The surface this binder covers is a helix and its neighbouring loops on an IPExxxVDY family protein from a Flavobacteriales bacterium. A tyrosine and a tryptophan stand out from that helix, with charged side chains around them.

Target sequence: MAKLVLSLSENEFDFGLLAICSHIKDYRIGWEINRYLNLDLQRIDDLELKTPLGITSFSFFSCFNEDTNVSVYLLANRSEGGLLIPEKKQVDFFLIIKEADESYHNEVLLELKKTPNILAAYAINPSELKSKNNLLF

Starting minibinder, 66 residues: SDEEEADELFRFAARNALRVGAGDFSPEELEILRRVVEEWESLPPAERRELKAIGEEIVARFEAAR

Predicted complex (target, then binder):
């Protein structure tokens, strides 16, 4: 029982998580990433987080590659109601990569570091985050 | 070109604004943004320039308020 539950929990966090530090607006970052990484991120409904003070929302973009089955998401860390991942206060956006391997995550990271208006980018192990359940969607 | 790049960014910004801010626009403003997103490729260059001039002010106001 406990061993199976831990295994399933670890699989839920087996996605690529890349932190992005940038001063520009969410749609500008999405456009820059599309241009330089040859992606097709498009705005989708905001990711909602329920707090004791009400619902707050975070800007959310996605794309899906039918040939590789890879999904990429761009997700803001900041909202009027606080941070999505409070332990990462300096991160402005996350790029989340599902159904790809670490080699692909590293390639994307290198391209992010070359992208205009991205001040810093680095990989995070999502299973090590205290607030990791906020990234389950 | 620089002009094509600026147009692509503007259209991406307009699409974003429509997705998340539709309730913030008058019917006339919504129609302008819709034309930017859906009709751009079918418009003559002069009409694109007029549409962009109006549309940029609409998008800038929206983005400044949020």
């Amino acid at each position: 029982m406990a061993k199976l539950v831990l295994s399933l929990s670890e699989n839920e966090f087996d996605f690529g998580l890349l932190a992005i530090c940038s001063h520009i607006k969410d749609y500008r970052i999405g456009w820059e990433i599309n241009r330089y990484l040859n992606l097709d991120l498009q705005r989708i409904d905001d990711l909602e987080l329920k707090t004791p003070l009400g619902i707050t929302s975070f800007s959310f973009f996605s794309c899906f590659n039918e040939d590789t089955n890879v999904s990429v998401y761009l997700l803001a860390n900041r909202s009027e109601g606080g941070l999505l991942i409070p332990e990462k206060k300096q991160v402005d956006f996350f790029l989340i990569i599902k159904e790809a391997d670490e080699s692909y995550h590293n390639e994307v990271l290198l391209e992010l570091k070359k992208t205009p208006n991205i001040l810093a980018a680095y990989a995070i192990n999502p299973s090590e985050l205290k607030s990791k359940n906020n990234l389950l969607f | 070109s620089d002009e094509e790049e600026a147009d692509e960014l503007f259209r991406f910004a307009a699409r974003n604004a429509l997705r998340v801010g539709a309730g913030d626009f008058s019917p006339e403003e919504l129609e302008i943004l819709r034309r930017v997103v859906e009709e751009w490729e079918s418009l003559p260059p002069a009409e694109r320039r007029e549409l962009k001039a109006i549309g940029e002010e609409i998008v800038a106001r929206f983005e400044a308020a949020r």

The binder lays its first helix across target Y27 and W31, reaching the loop around target R43, while its third helix ends near target K25. Every structure and outcome here comes from computation, with no laboratory measurement behind it. Mutations are always in the binder, and each mutant is compared with the baseline, the best design so far.

## Mutant 1

L9 touches target R28 and W31, F12 sits against target Y27, G30, W31 and F61, and R19 salt-bridges target D45. Is a mutant with L to F at position 9, F to Q at position 12 and R to S at position 19 predicted to bind more strongly?

Prediction: No, far more weakly. No reliable pose emerges. Losing the ring at position 12 may matter, but the mutations cannot be separated.

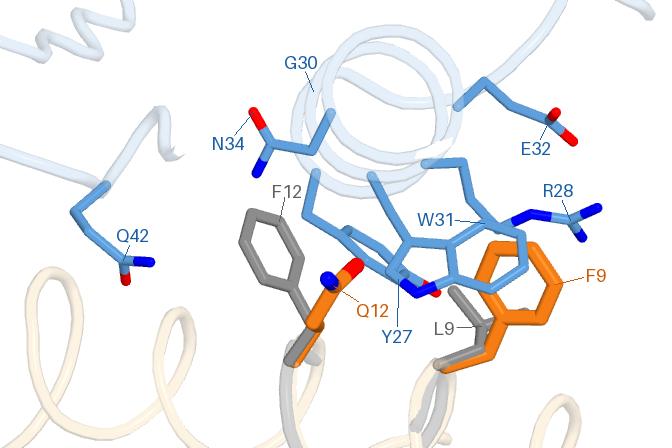
F to Q at position 12 and L to F at position 9, overlaid on the baseline pose, with old side chains gray, new ones orange and target residues, including Y27 and W31, blue. In every panel, a dashed line is a polar contact in that particular model; a bond that most other predictions lack is treated as absent in the text.

## Mutant 2

Unlike L9, D2 and S26 make no lasting target contact. Would D to A at position 2, L to Y at position 9 and S to T at position 26 hurt modelled binding?

Prediction: Yes, they should hurt. Y9 reaches target Y27, but A13 loses that residue and F12 loses target F61. The larger ring may shift the helix.

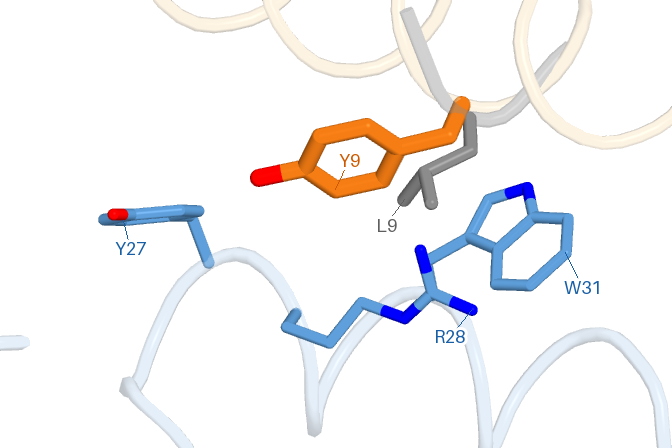
L to Y at position 9, beside target Y27, R28 and W31.

## Mutant 3

E8 only grazes target W31 and R35. What is the expected outcome of E to D at position 8?

Prediction: Probably improved binding. D8 hydrogen-bonds to target W31, so the shorter side chain seems to position its carboxylate better for the indole NH. This becomes the baseline.

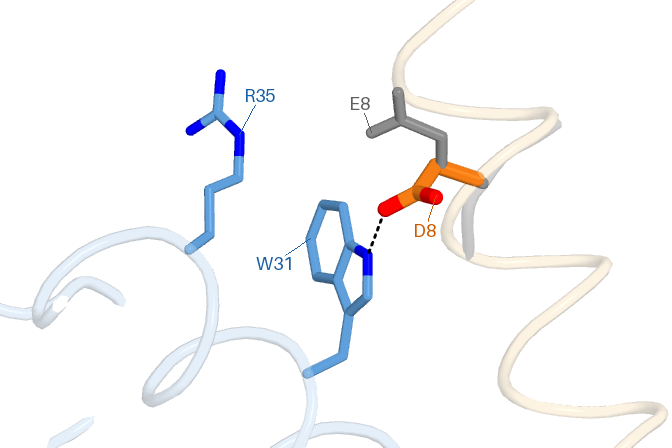
E to D at position 8, beside target W31 and R35.

## Mutant 4

Alongside the contacts of L9, F12 and R19, E63 pairs with target K25 and touches target Y27. Take L to V at position 9, F to Y at position 12, R to K at position 19 and E to D at position 63. Is predicted binding up, down or flat?

Prediction: Down, sharply. Y12 bonds to the backbone of target L41, but the salt bridges to target D45 and K25 vanish, as does D8's hydrogen bond. Those losses plausibly outweigh the gain.

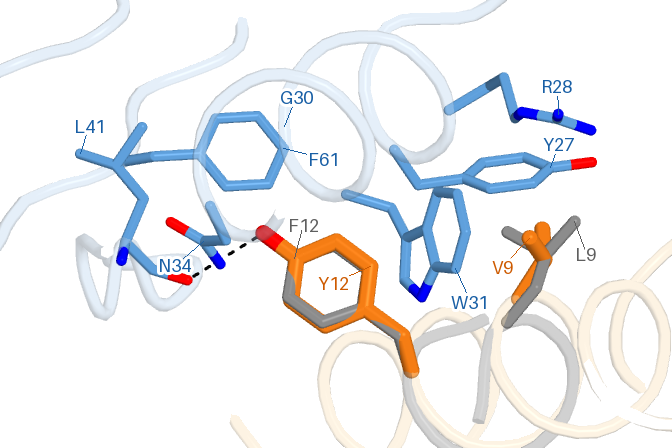
F to Y at position 12 and L to V at position 9, near target Y27, W31 and L41.

## Mutant 5

R19 lies against target R43 and I44 while pairing with target D45. Can we order R to I at position 19 without expecting to lose binding?

Prediction: No, binding likely drops. I19 keeps only target R43, suggesting that this loop suits a long side chain with a polar tip.

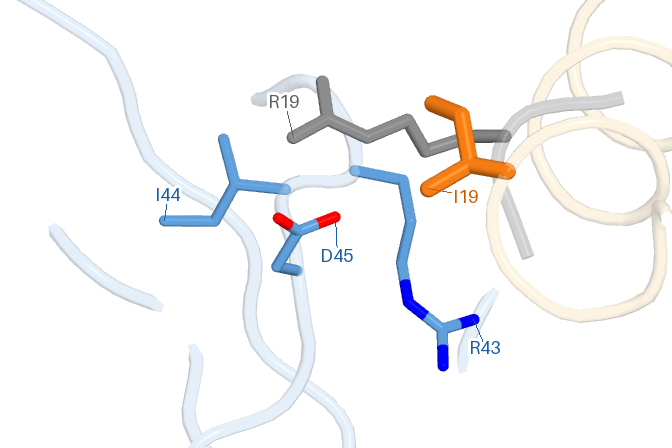
R to I at position 19, beside target R43, I44 and D45.

## Mutant 6

L9 meets target R28 and W31, E63 pairs with target K25, and E31 has no regular partner. Are L to Y at position 9, E to A at position 31 and E to L at position 63 predicted to strengthen binding?

Prediction: No, it appears much weaker. Y9 and L63 both touch target Y27, but leucine cannot keep the salt bridge to target K25, which may contribute.

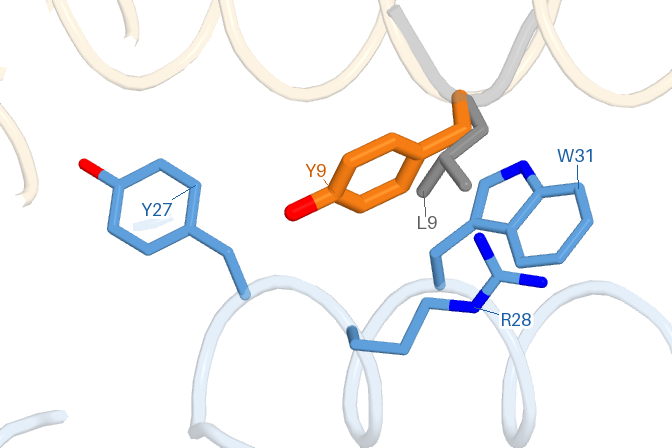
L to Y at position 9, with target Y27, R28 and W31.

## Mutant 7

F12 covers target Y27 and W31, R15 brushes target Q42, and R19 reaches target D45. Would F to M at position 12, R to K at position 15 and R to K at position 19 hurt computed binding?

Prediction: Yes, badly. The binder cannot be placed with confidence. These mutations look conservative, yet they remove flat aromatic and guanidinium groups whose shapes may matter.

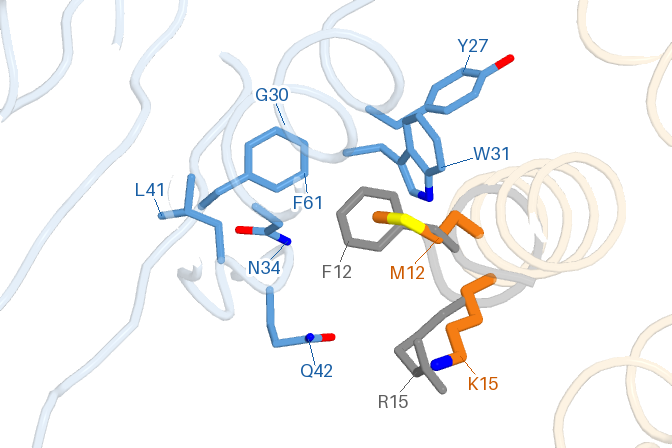
F to M at position 12 and R to K at position 15, near target Y27, W31 and Q42.

## Mutant 8

Beyond F12 on the target helix and R15 near target Q42, V20 touches target R43 and R66 pairs with target D26. What should we expect from F to V at position 12, R to F at position 15, V to R at position 20 and R to P at position 66?

Prediction: Probably greatly diminished binding. The pose is uncertain. Possible causes include a gap at position 12 and repulsion between R20 and target R43.

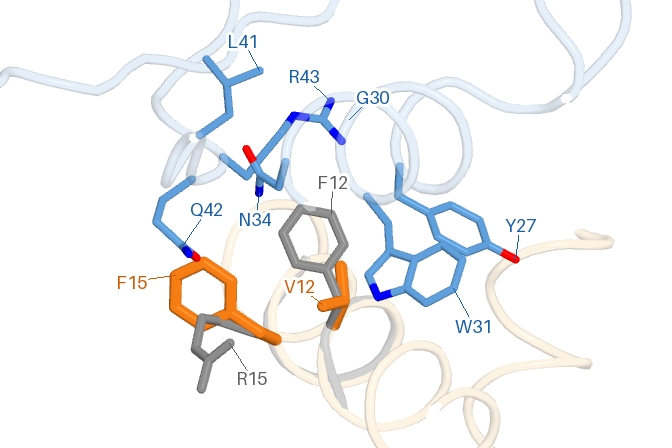
F to V at position 12 and R to F at position 15, overlaid on the baseline pose near target Y27, W31 and Q42.

## Mutant 9

F62, on the third helix, has no persistent target contact. Up, down or flat: where does F to Y at position 62 send predicted binding?

Prediction: Flat. Y62 finds no steady partner either, which may explain it, although L9 picks up target Y27. The baseline keeps F62.

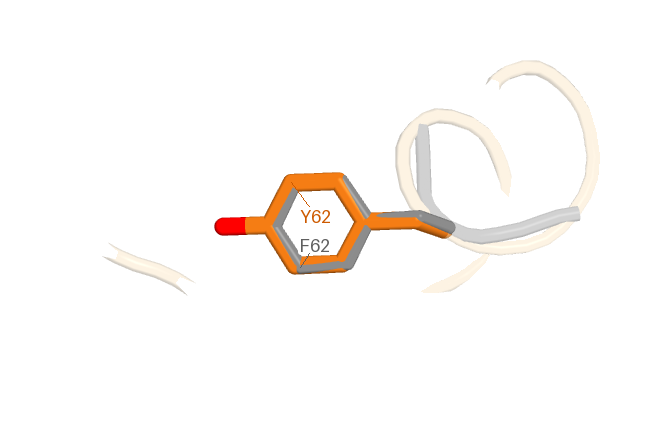
F to Y at position 62, with no target residue near enough to draw.

## Mutant 10

E5 pairs with target R35, D8 bonds to target W31, and E63 pairs with target K25. Can we order E to K at position 5, D to S at position 8 and E to R at position 63 and expect binding to hold?

Prediction: No, it likely drops steeply. No dependable complex is modelled. Positive charges now replace the partners of positive target residues, so repulsion is a reasonable guess.

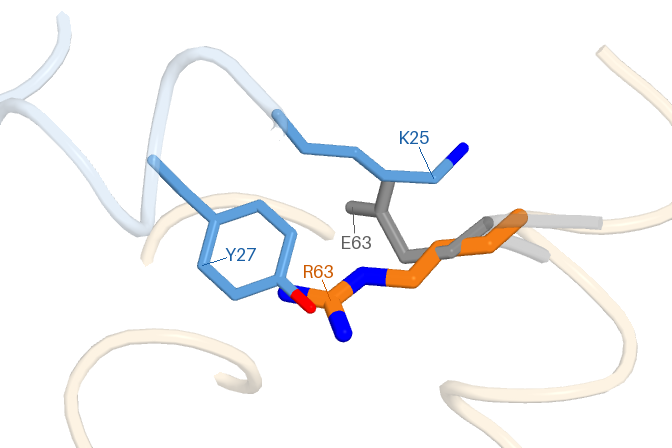
E to R at position 63, overlaid on the baseline pose beside target K25 and Y27.

## Mutant 11

L9 contacts target R28 and W31, A13 contacts target Y27, and S26 and F62 lack stable partners. Are L to Y at position 9, A to V at position 13, S to T at position 26 and F to Y at position 62 predicted to strengthen binding?

Prediction: Yes, it appears stronger. Y9, V13 and Y62 gather around target Y27. Y62 hydrogen-bonds to it, and Y9 to the backbone of target R28.

Y9 has already appeared in losing mutants, and Y62 alone is neutral, so the benefit seems to depend on context. The bulkier V13 may help seat both rings, but no mutant isolates it. All four mutations join the baseline.

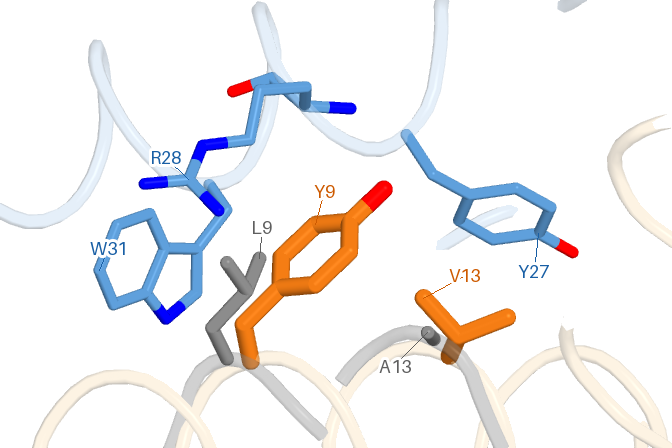
L to Y at position 9 and A to V at position 13, beside target Y27, R28 and W31.

## Mutant 12

A17 skims target Y27, Y62 bonds to it, and R19 now bonds to the backbone of target R43. Would A to V at position 17, R to L at position 19 and Y to W at position 62 hurt modelled binding?

Prediction: Yes, severely. L19 touches target Q42, while V17 and W62 hardly reach target Y27. Hydrogen bonds from positions 9, 19, 62 and 63 disappear along with R66's salt bridge, suggesting a widely disturbed fit.

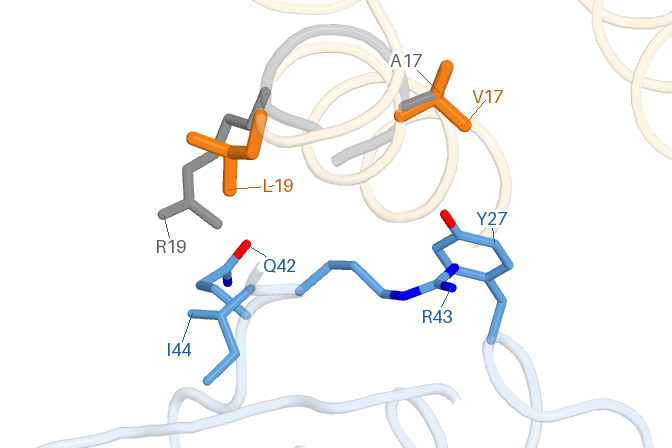
R to L at position 19 and A to V at position 17, near target Y27, Q42 and R43.

## Mutant 13

E5 pairs with target R28 and R35, Y9 and A17 lie by target Y27, and N16 bonds to target Q42 and R43. What is the expected outcome of E to L at position 5, Y to K at position 9, N to L at position 16 and A to E at position 17?

Prediction: Probably much weaker binding. There is no trustworthy pose. Giving up salt bridges, a ring and hydrogen bonds together is presumably too much.

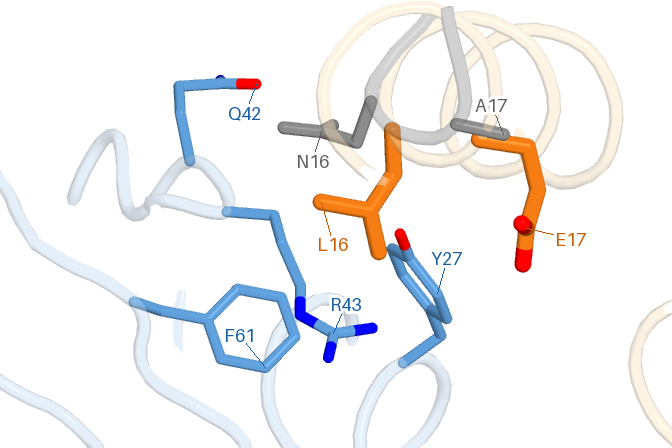
N to L at position 16 and A to E at position 17, overlaid on the baseline pose near target Y27, Q42 and R43.

## Mutant 14

D2, G21 and E41 make no sustained target contact. With D to A at position 2, G to A at position 21 and E to P at position 41, is predicted binding up, down or flat?

Prediction: Up. The new residues also stay off the interface, so contacts do not explain this. Alanine might stabilize the first helix. All three mutations enter the baseline.

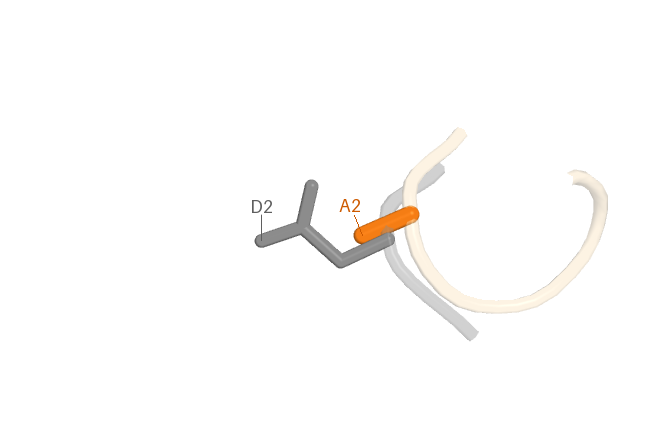
D to A at position 2, with no target residue close enough to show.

## Mutant 15

N16 rests on target Y27 and hydrogen-bonds to target Q42 and the backbone of target R43. Can we order N to V at position 16 without expecting a loss?

Prediction: No, binding likely falls a long way. The binder finds no convincing placement. Valine's side chain cannot hydrogen-bond, which suggests that the amide anchors the helix to this loop.

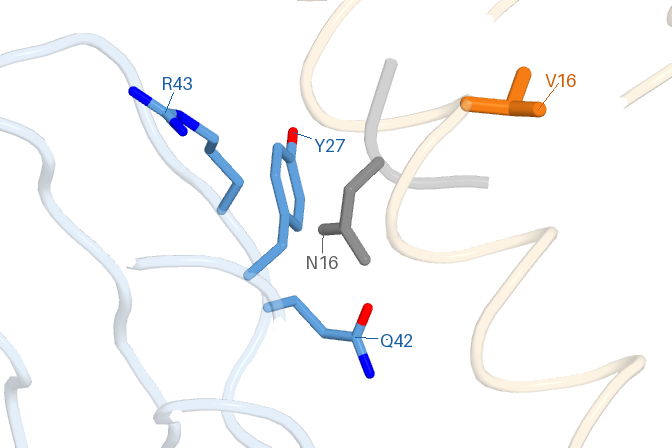
N to V at position 16, overlaid on the baseline pose beside target Y27, Q42 and R43.

## Mutant 16

Y9 nestles among target Y27, R28 and W31, bonding to the target backbone. Is Y to R at position 9 predicted to strengthen binding?

Prediction: No, it appears far weaker. The pose becomes unreliable. Arginine probably sacrifices hydrophobic packing while bringing a like charge close to target R28.

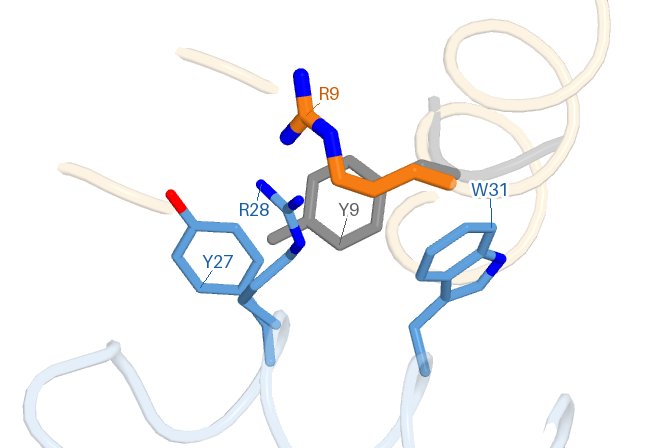
Y to R at position 9, overlaid on the baseline pose beside target Y27, R28 and W31.

## Mutant 17

Y9 holds that same site, while E39 and A64 have no consistent target partners. Would Y to L at position 9, E to R at position 39 and A to R at position 64 hurt computed binding?

Prediction: Yes, greatly. L9 keeps target R28 and W31 but loses target Y27 and the backbone bond, and N16 lets go of target Y27 and Q42. The missing tyrosine is the likeliest cause, though the arginines may contribute.

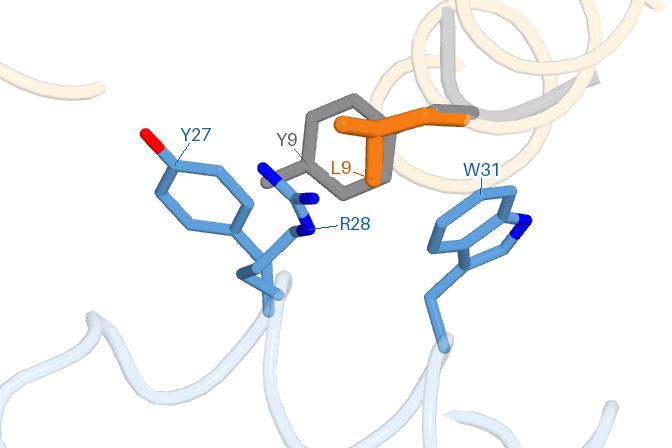
Y to L at position 9, beside target Y27, R28 and W31.

## What does this target want?

The best design is mutant 14, predicted to bind far better than the start. It carries the mutations of mutants 3, 11 and 14.

Final sequence: SAEEEADDYFRFVARNALRVAAGDFTPEELEILRRVVEEWPSLPPAERRELKAIGEEIVARYEAAR

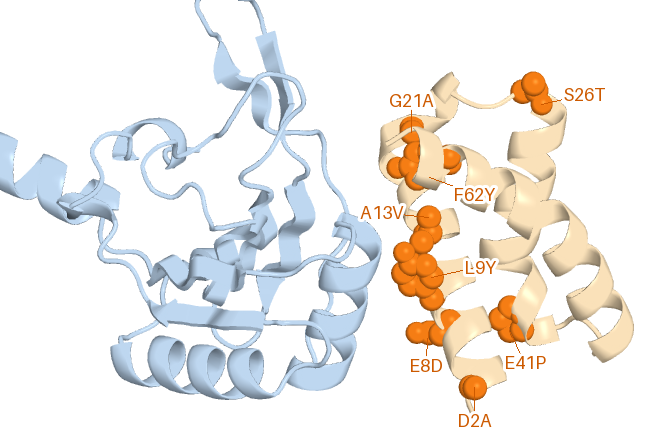
The final complex, with the target pale blue, the binder pale orange and side chains that differ from the start as orange spheres.

The predictions favor a binder that surrounds target Y27 and W31 with aromatic rings at positions 9 and 12, a compact hydrophobic side chain at 13, and a short hydrogen-bond acceptor, aspartate, at 8. Tyrosines at 9 and 62 are favored in a combination that includes V13. The case for F12 is less direct, because it never changes alone.

Along the loop around target R43, the predictions favor hydrogen bonding from asparagine at 16 and arginine at 19. At the edges, the best design keeps acids at 5 and 63, near target R35 and K25, and arginine at 66 opposite target D26. The predictions argue against aliphatic replacements at 16 or 19, against positive charge at 9 and, less certainly, against reversing the charges at 5 and 63.